Antibody Fv designs against a HicA family toxin

The target is a bacterial HicA family toxin of a type II toxin-antitoxin system.

Target sequence: MTRKVRDVVRALEQRGWVCVRQNGTSHRQFRKPGNPFVVTIHGKPSDDLARGTLSDIIRKSGITLFE

Starting design: VH: QVQLQESGPGLVKPSETLSLTCTVSGGSVSSSDYFLGWIRQPPGKGLEWIGSIYYSGTTAYNPSLKSRVTISVDTSKNQFSLKMNSMTAADTAVYYCARFEIFVDGYDPERFYLAAEYWGQGTLVTVSS VL: QSALTQPPSVSGAPGQRVAISCTGSSANTGALNYVHWYQQLPRTAPKLLIYGNSNRPSGVPDRFSGSQSGTSASLVITGLQPEDEADYFCQSFEESTFATVFGTGTKVTVL

The two are predicted to dock like this:
């Protein structure tokens, strides 16, 4: 049930997502080979993600761990 | 100064497995900022990308080689490796390790690309009985 | 997959201008959005010469320039020097697969 930025980033990386743009520590863009979507994460590692943002990440990535 | 150096056997018998190691100095193999990869060049021929690896373990491989190639990272030795199975005479080449920088476009945040800024010196691998 | 297409060779006298084309196919990449160029002197590793179509790394002379339009890219060498005799490779990147694709290579001969 955690929604921390660092936990979502870890889950993305464990499932083959790569950080290809990082504009400072609070903005990251993730891409995965074979997936057409771009996942963008805002915030510091300890920040909570908004529910709508988390739902969008789940839809794009197929990661259901945080539902 | 980032430096890459290939090591491994110069001679491999047909059907055997090639194992090469790239030692990195002046930088870490464990970084989210780039990929580490392998490129080969048959004598007198062009460059062929073999594959690349991200620090998290995510890989991309040349589709024509994918079935017999494995790239891995050893963070404790600051090295990354290439294994290529079922070697044949057609695999005789100079093998380079390289560090691929991730670049993003200043105008289009959706676009990115990789280019090899740092190269090893290359090591000739000959496949012969 | 398929390599990017380059002419096998080009030549010029010292001081002249030479151009090397690099073309993709719609089956490979669609548009060539970002093309990189490498110079390979005899018996040496390739060296990044141009990245992102037109950017020169530090230490690369301004007589080397790159451009891109549609499915084609070009490397231009002005004021050709004897030391420019080398093999030149273009390279693109497939965002969807993270695959790197090199061109077929062009030998530049200085007359």
């Amino acid at each position: 049930m955690t929604r921390k930025v660092r936990d979502v980033v870890r889950a993305l990386e464990q499932r083959g997502w790569v950080c290809v743009r990082q504009n400072g520590t609070s903005h990251r863009q993730f891409r995965k080979p074979g997936n057409p979507f771009v996942v963008t994460i805002h915030g510091k590692p300890s920040d909570d993600l908004a529910r709508g943002t988390l739902s969008d990440i789940i839809r794009k990535s197929g990661i259901t761990l945080f539902e | 100064q980032v430096q890459l150096q290939e090591s491994g056997p110069g001679l491999v018998k047909p059907s055997e497995t090639l194992s090469l190691t790239c030692t990195v100095s002046g930088g870490s193999v464990s970084s989210s900022d780039y990929f580490l990869g392998w490129i080969r060049q048959p004598p007198g021929k062009g460059l062929e990308w073999i594959g690349s690896i991200y620090y998290s373990g995510t890989t991309a491989y040349n589709p024509s080689l994918k079935s017999r190639v494995t790239i891995s990272v050893d963070t404790s030795k600051n090295q990354f490796s290439l294994k290529m199975n079922s070697m044949t005479a057609a695999d005789t080449a100079v093998y380079y390790c390289a560090r691929f920088e991730i670049f993003v476009d200043g105008y289009d945040p959706e676009r990115f690309y990789l280019a090899a800024e740092y190269w090893g010196q290359g090591t000739l691998v000959t496949v012969s009985s | 997959q398929s390599a990017l297409t380059q002419p096998p060779s080009v030549s010029g006298a010292p001081g002249q201008r030479v151009a090397i084309s690099c073309t993709g196919s719609s089956a490979n990449t669609g548009a060539l959005n970002y093309v990189h160029w490498y110079q390979q002197l005899p018996r040496t590793a390739p060296k990044l010469l141009i990245y992102g179509n037109s950017n020169r790394p530090s230490g690369v002379p301004d007589r080397f320039s790159g451009s891109q339009s549609g499915t084609s890219a070009s490397l231009v060498i002005t004021g050709l020097q004897p030391e420019d005799e080398a093999d030149y490779f273009c390279q693109s990147f497939e965002e969807s697969t993270f695959a790197t694709v090199f061109g077929t290579g062009t030998k530049v001969t200085v007359l």

All structures and outcomes here are computed, and none has been measured.

Design 1. With H:D105E, computed binding goes up relative to the start (H: and L: mark the binder's heavy and light chains, each numbered sequentially; target residues have no prefix). Neither acid at this CDR-H3 position holds a steady contact with the target. Nearby, H:E110 gains a hydrogen bond to Q29 while the backbone of H:P109 loses one, so the longer side chain may act indirectly, through the loop's shape. The mutation is kept.

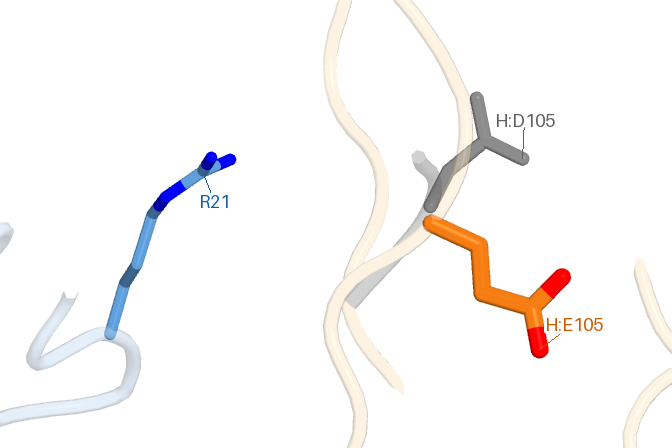
H:D105E near target R21, with the old side chain in gray, the new one in orange and target residues in blue. Dashes in these pictures mark polar contacts in a single prediction; the text goes by what most predictions agree on, which may be fewer bonds.

Design 2. H:I102M/H:F112Q is predicted to destabilize the complex greatly, and design 1 remains the best design so far. Both original CDR-H3 residues pack against V20, and H:F112 also lies against R31. The variant cannot be placed on the target with confidence. Trading a branched side chain and an aromatic ring for flexible ones, one of them polar, plausibly weakens the cover over V20, but their effects cannot be separated.

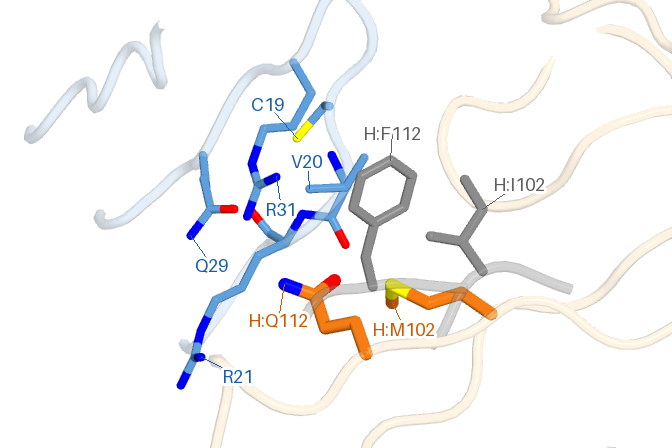
H:I102M/H:F112Q laid onto the earlier pose, with target C19, V20, R21, Q29 and R31.

Design 3. H:I102R ranks far lower than design 1. The arginine hydrogen bonds to the backbone of C19 instead of packing on V20, and the binder shifts. L:E95 gains a salt bridge with R21, but H:Y54 loses its own bond to C19, and H:Y55 and H:S56 stop packing on E13. A long, charged side chain seems poorly suited to this nonpolar spot.

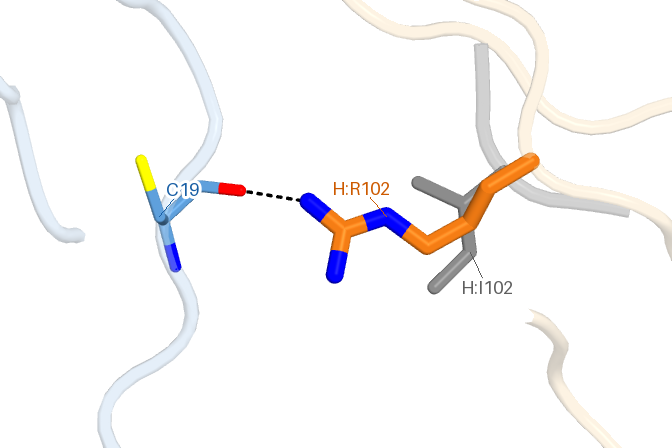
H:I102R and target C19, with the old binder laid onto the new pose.

Design 4. H:D33S leaves computed binding about the same and is not kept. The CDR-H1 aspartate only grazes Q22, and the serine has no lasting contact, which suggests that this charge at the rim contributes little.

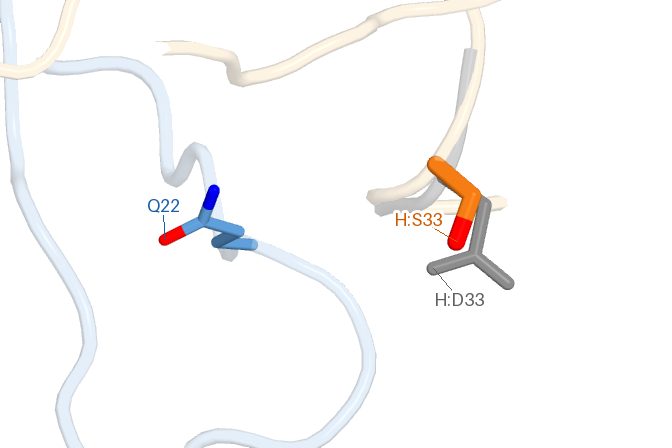
H:D33S beside target Q22.

Design 5. H:F35W sends computed binding sharply down. Like the phenylalanine, the tryptophan in CDR-H1 rests on V18, and H:E110 gains a hydrogen bond to H27. However, H:I102 comes off V20 and L:F98 comes off K32. The larger ring probably crowds the neighboring packing. Design 1 still leads.

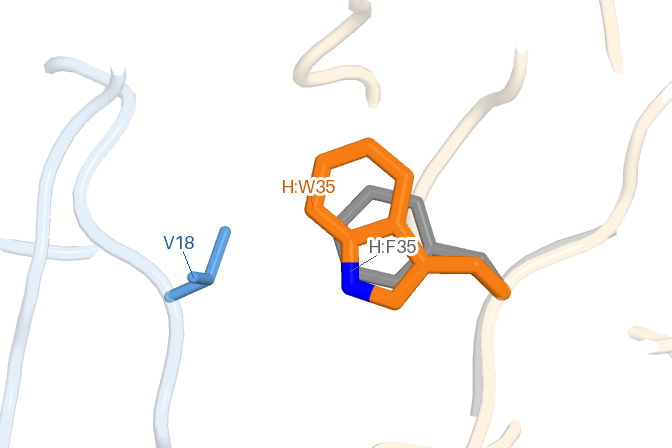
H:F35W against target V18.

Design 6. H:S56T/L:S96T is predicted to stabilize the complex. In CDR-L3, L:T96 keeps the serine's backbone-to-backbone hydrogen bond with G34 and adds packing on P36, a natural partner for threonine's extra methyl group. In CDR-H2, H:T56 gives up the serine's contact with E13; H:Y55 also leaves E13, and H:Y54 loses its bond to C19. Meanwhile, hydrogen bonds form from the H:G106 backbone to Q22 and from H:E110 to H27. Neither mutation is tested alone, so they share the credit. Both join H:D105E in the new best design so far.

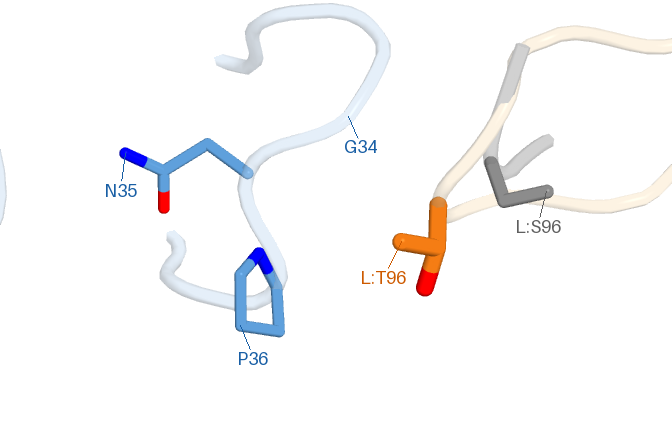
L:S96T with target G34, N35 and P36.

Design 7. H:Y54G/H:G106P ranks far below design 6. Glycine removes the ring that packs on V18, while proline, which restricts the backbone and has no amide hydrogen, loses the bond to Q22. H:Y55 moves onto V18 and E13, but H:V104 leaves V20 and H:E110 loses its bonds to H27 and Q29. Either the missing ring or the stiffer loop could be responsible.

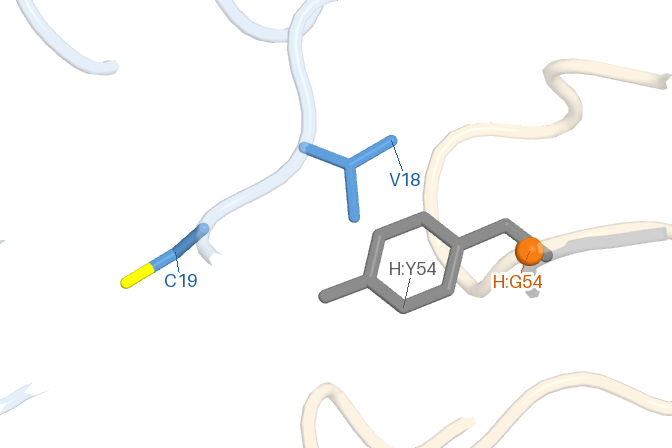
H:Y54G with target V18 and C19.

Design 8. Computed binding goes down with H:V104N. The valine packs across V20, R21 and Q22. The asparagine packs only on R21, though it hydrogen bonds to that residue and to the V20 backbone. The loop's contacts rearrange: H:P109 bonds to R21 and Q29, while the links from H:G106 to Q22 and from H:E110 to H27 and Q29 disappear. The new polar contacts apparently do not repay the loss of valine's close fit.

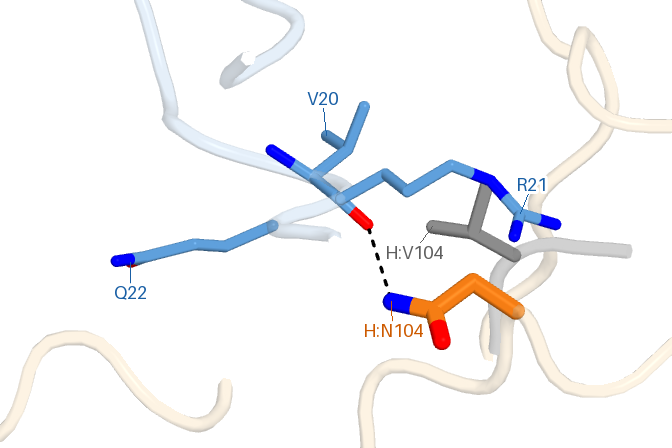
H:V104N with target V20, R21 and Q22.

Design 9. For H:I102R/H:V104N, the prediction is a large destabilization relative to design 6. H:R102 again trades V20 packing for the C19 backbone, and H:N104 has no steady contact. The binder shifts, bringing L:E95 to R21 as in design 3, and the bonds from H:G106 to Q22 and from H:E110 to H27 and Q29 are lost. Each mutation is unfavorable alone, and neither rescues the other.

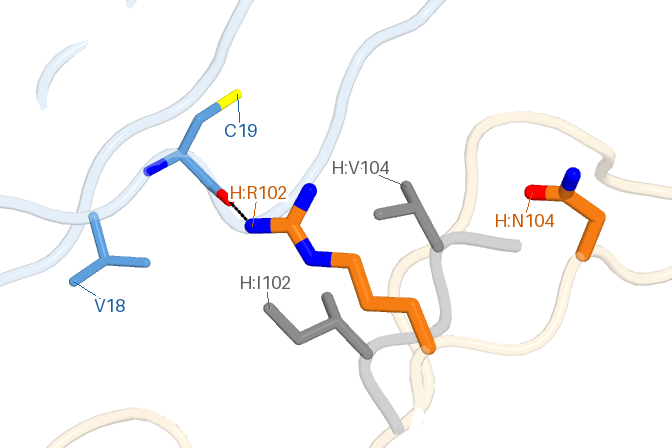
H:I102R/H:V104N with target V18 and C19, the old binder laid onto the new pose.

Design 10. H:E105D, which reverses the first mutation, ranks far lower than design 6. The glutamate only brushes Q22, and the aspartate makes no steady contact. H:Y54 regains C19 and H:P109 regains Q29, but H:G106 loses Q22 and H:E110 loses H27 and Q29. Since the charge is unchanged, this supports the inference that glutamate's extra length favors a better CDR-H3 arrangement. H:E105 stays.

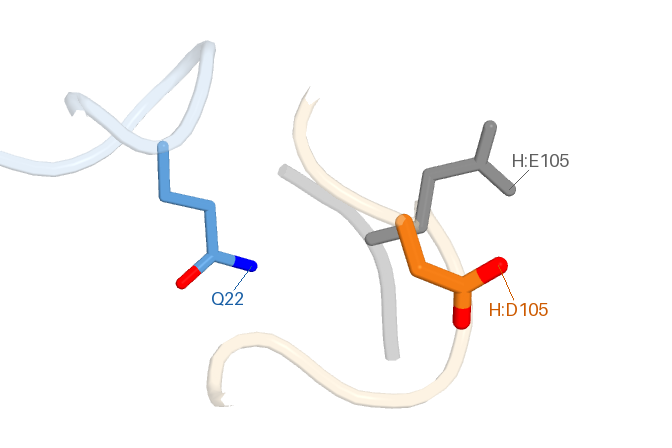
H:E105D near target Q22.

Design 11. H:R111E is predicted to destabilize the complex. Both side chains make only glancing contact with R31, and the sole gain is H:T58 packing on G16. An acid near a target arginine might look attractive, but no salt bridge forms. The contacts do not explain the drop.

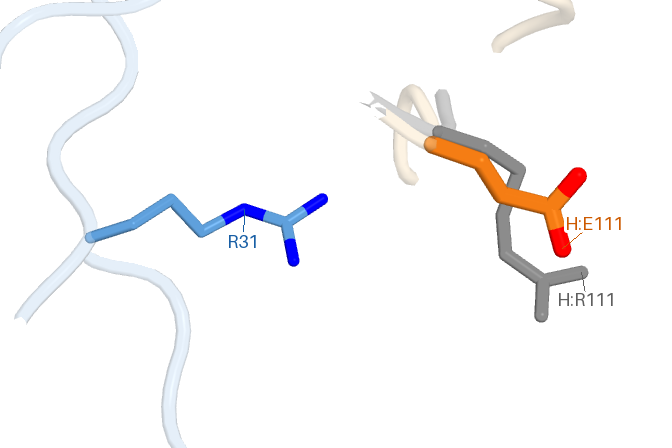
H:R111E near target R31.

Design 12. With H:I102R/L:E95Q, computed binding falls far below that of design 6. This time H:R102 packs on V20 as well as bonding to the C19 backbone, but H:V104 loses V20 and Q22, and H:G106 loses Q22. The neutral L:Q95 cannot keep the salt bridge with R31 and scarcely reaches it. Given design 3, the arginine could account for much of the drop; touching V20 is evidently not enough to make it fit.

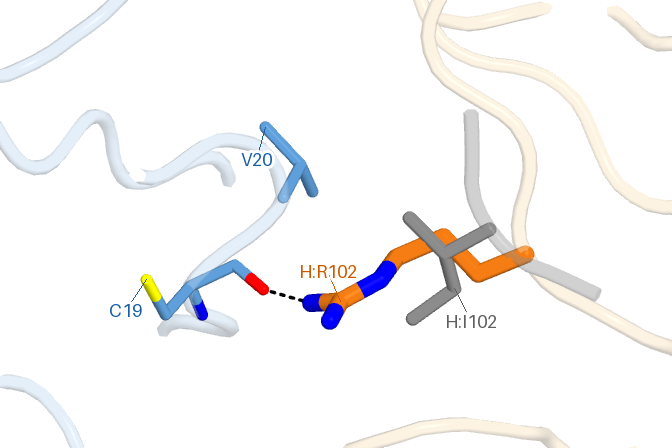
H:I102R with target C19 and V20.

Design 13. H:G106D/L:E95Q ranks about level with design 6, which remains the best design so far. The R31 salt bridge is lost again, and H:D106 gives up the bond to Q22 for a slight touch on R21. H:V104 leaves V20 and Q22, and H:E110 leaves H27, while the backbones of H:E105 and H:D108 gain hydrogen bonds to R21. These gains may offset the losses, or the salt bridge may simply matter little.

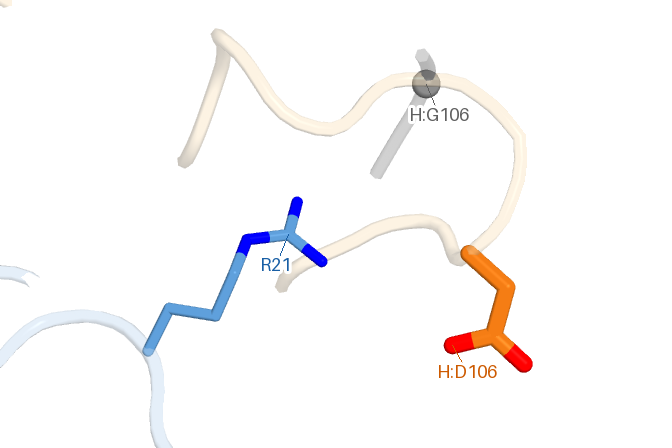
H:G106D near target R21, with the old binder laid onto the new pose.

Design 14. H:V104N/H:E117A brings a steep fall in computed binding. No reliable pose emerges, so the new contacts are unknown. H:V104 normally covers V20, R21 and Q22, whereas H:E117 has no steady target contact. Because the drop exceeds that for H:V104N alone, H:E117 may help support CDR-H3 from within the antibody.

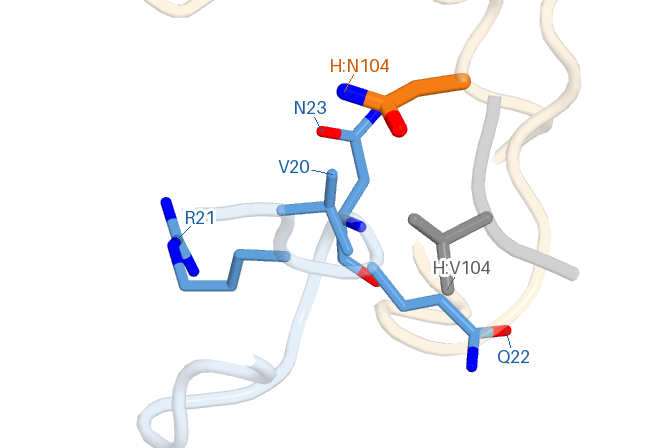
H:V104N laid onto the earlier pose, with target V20, R21, Q22 and N23.

Design 15. H:V104W/H:E105L ranks far lower than design 6. The tryptophan packs on R21 and Q22 but misses V20, and the leucine skims R21 where the glutamate skimmed Q22. The backbones of H:D108 and H:P109 bond to R21 and Q29, respectively, while H:G106 loses Q22 and H:E110 loses H27 and Q29. The ring may be too bulky for the valine's place, although losing H:E105 could also explain the result.

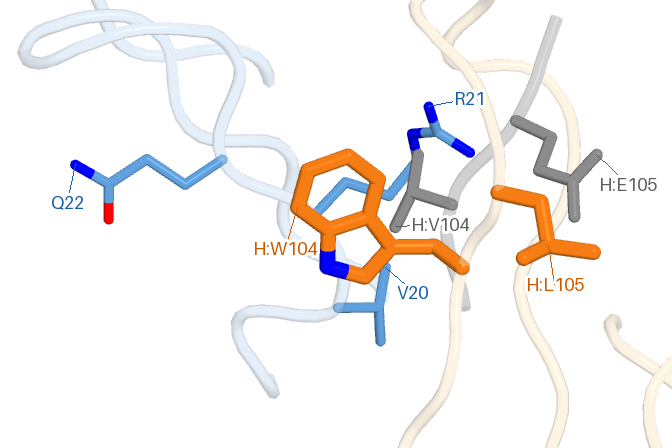
H:V104W/H:E105L with target V20, R21 and Q22.

Design 6 is the best overall, carrying H:S56T/H:D105E/L:S96T. It ranks far higher than the start, and its predicted interface is moderately confident.

Final design: VH: QVQLQESGPGLVKPSETLSLTCTVSGGSVSSSDYFLGWIRQPPGKGLEWIGSIYYTGTTAYNPSLKSRVTISVDTSKNQFSLKMNSMTAADTAVYYCARFEIFVEGYDPERFYLAAEYWGQGTLVTVSS VL: QSALTQPPSVSGAPGQRVAISCTGSSANTGALNYVHWYQQLPRTAPKLLIYGNSNRPSGVPDRFSGSQSGTSASLVITGLQPEDEADYFCQSFEETTFATVFGTGTKVTVL

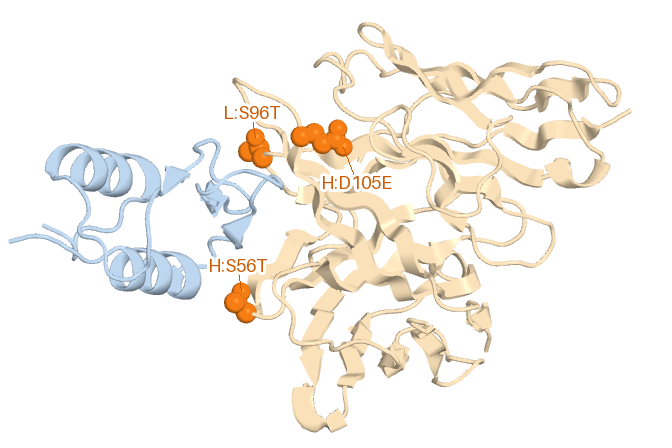
The final complex, with the target in pale blue, the binder in pale orange and the side chains that differ from the start as orange spheres.

The predictions favor well-fitted nonpolar cover over target V18 and V20. H:F35, H:Y54, H:T58 and L:F98 gather on V18, with H:T58 also bonding to the G16 backbone and L:F98 extending across R31, K32 and P33. H:I102, H:V104 and H:F112 cover V20. This patch appears to suit compact, branched side chains at H:102 and H:104, flanked by aromatic rings, with phenylalanine preferred to tryptophan at H:35.

Around that core, the predictions favor a CDR-H3 arrangement in which H:E110 hydrogen bonds to Q22, H27, Q29 and R31, and the H:G106 backbone reaches Q22. Glutamate is preferred to aspartate at H:105, and arginine to glutamate at H:111, although both positions hardly touch the target. Threonines at L:96 and H:56 are favored as a pair, with L:T96 meeting G34 and P36. The salt bridge from L:E95 to R31 can be lost without a net predicted cost, at least alongside H:G106D, and contact with E13 appears dispensable.

The changes to avoid, by these predictions, are arginine at H:102, asparagine at H:104, extra bulk at H:35, and combinations that remove the rings at H:54 or H:112. A new hydrogen bond or salt bridge is a poor trade when it disturbs the packing on V20.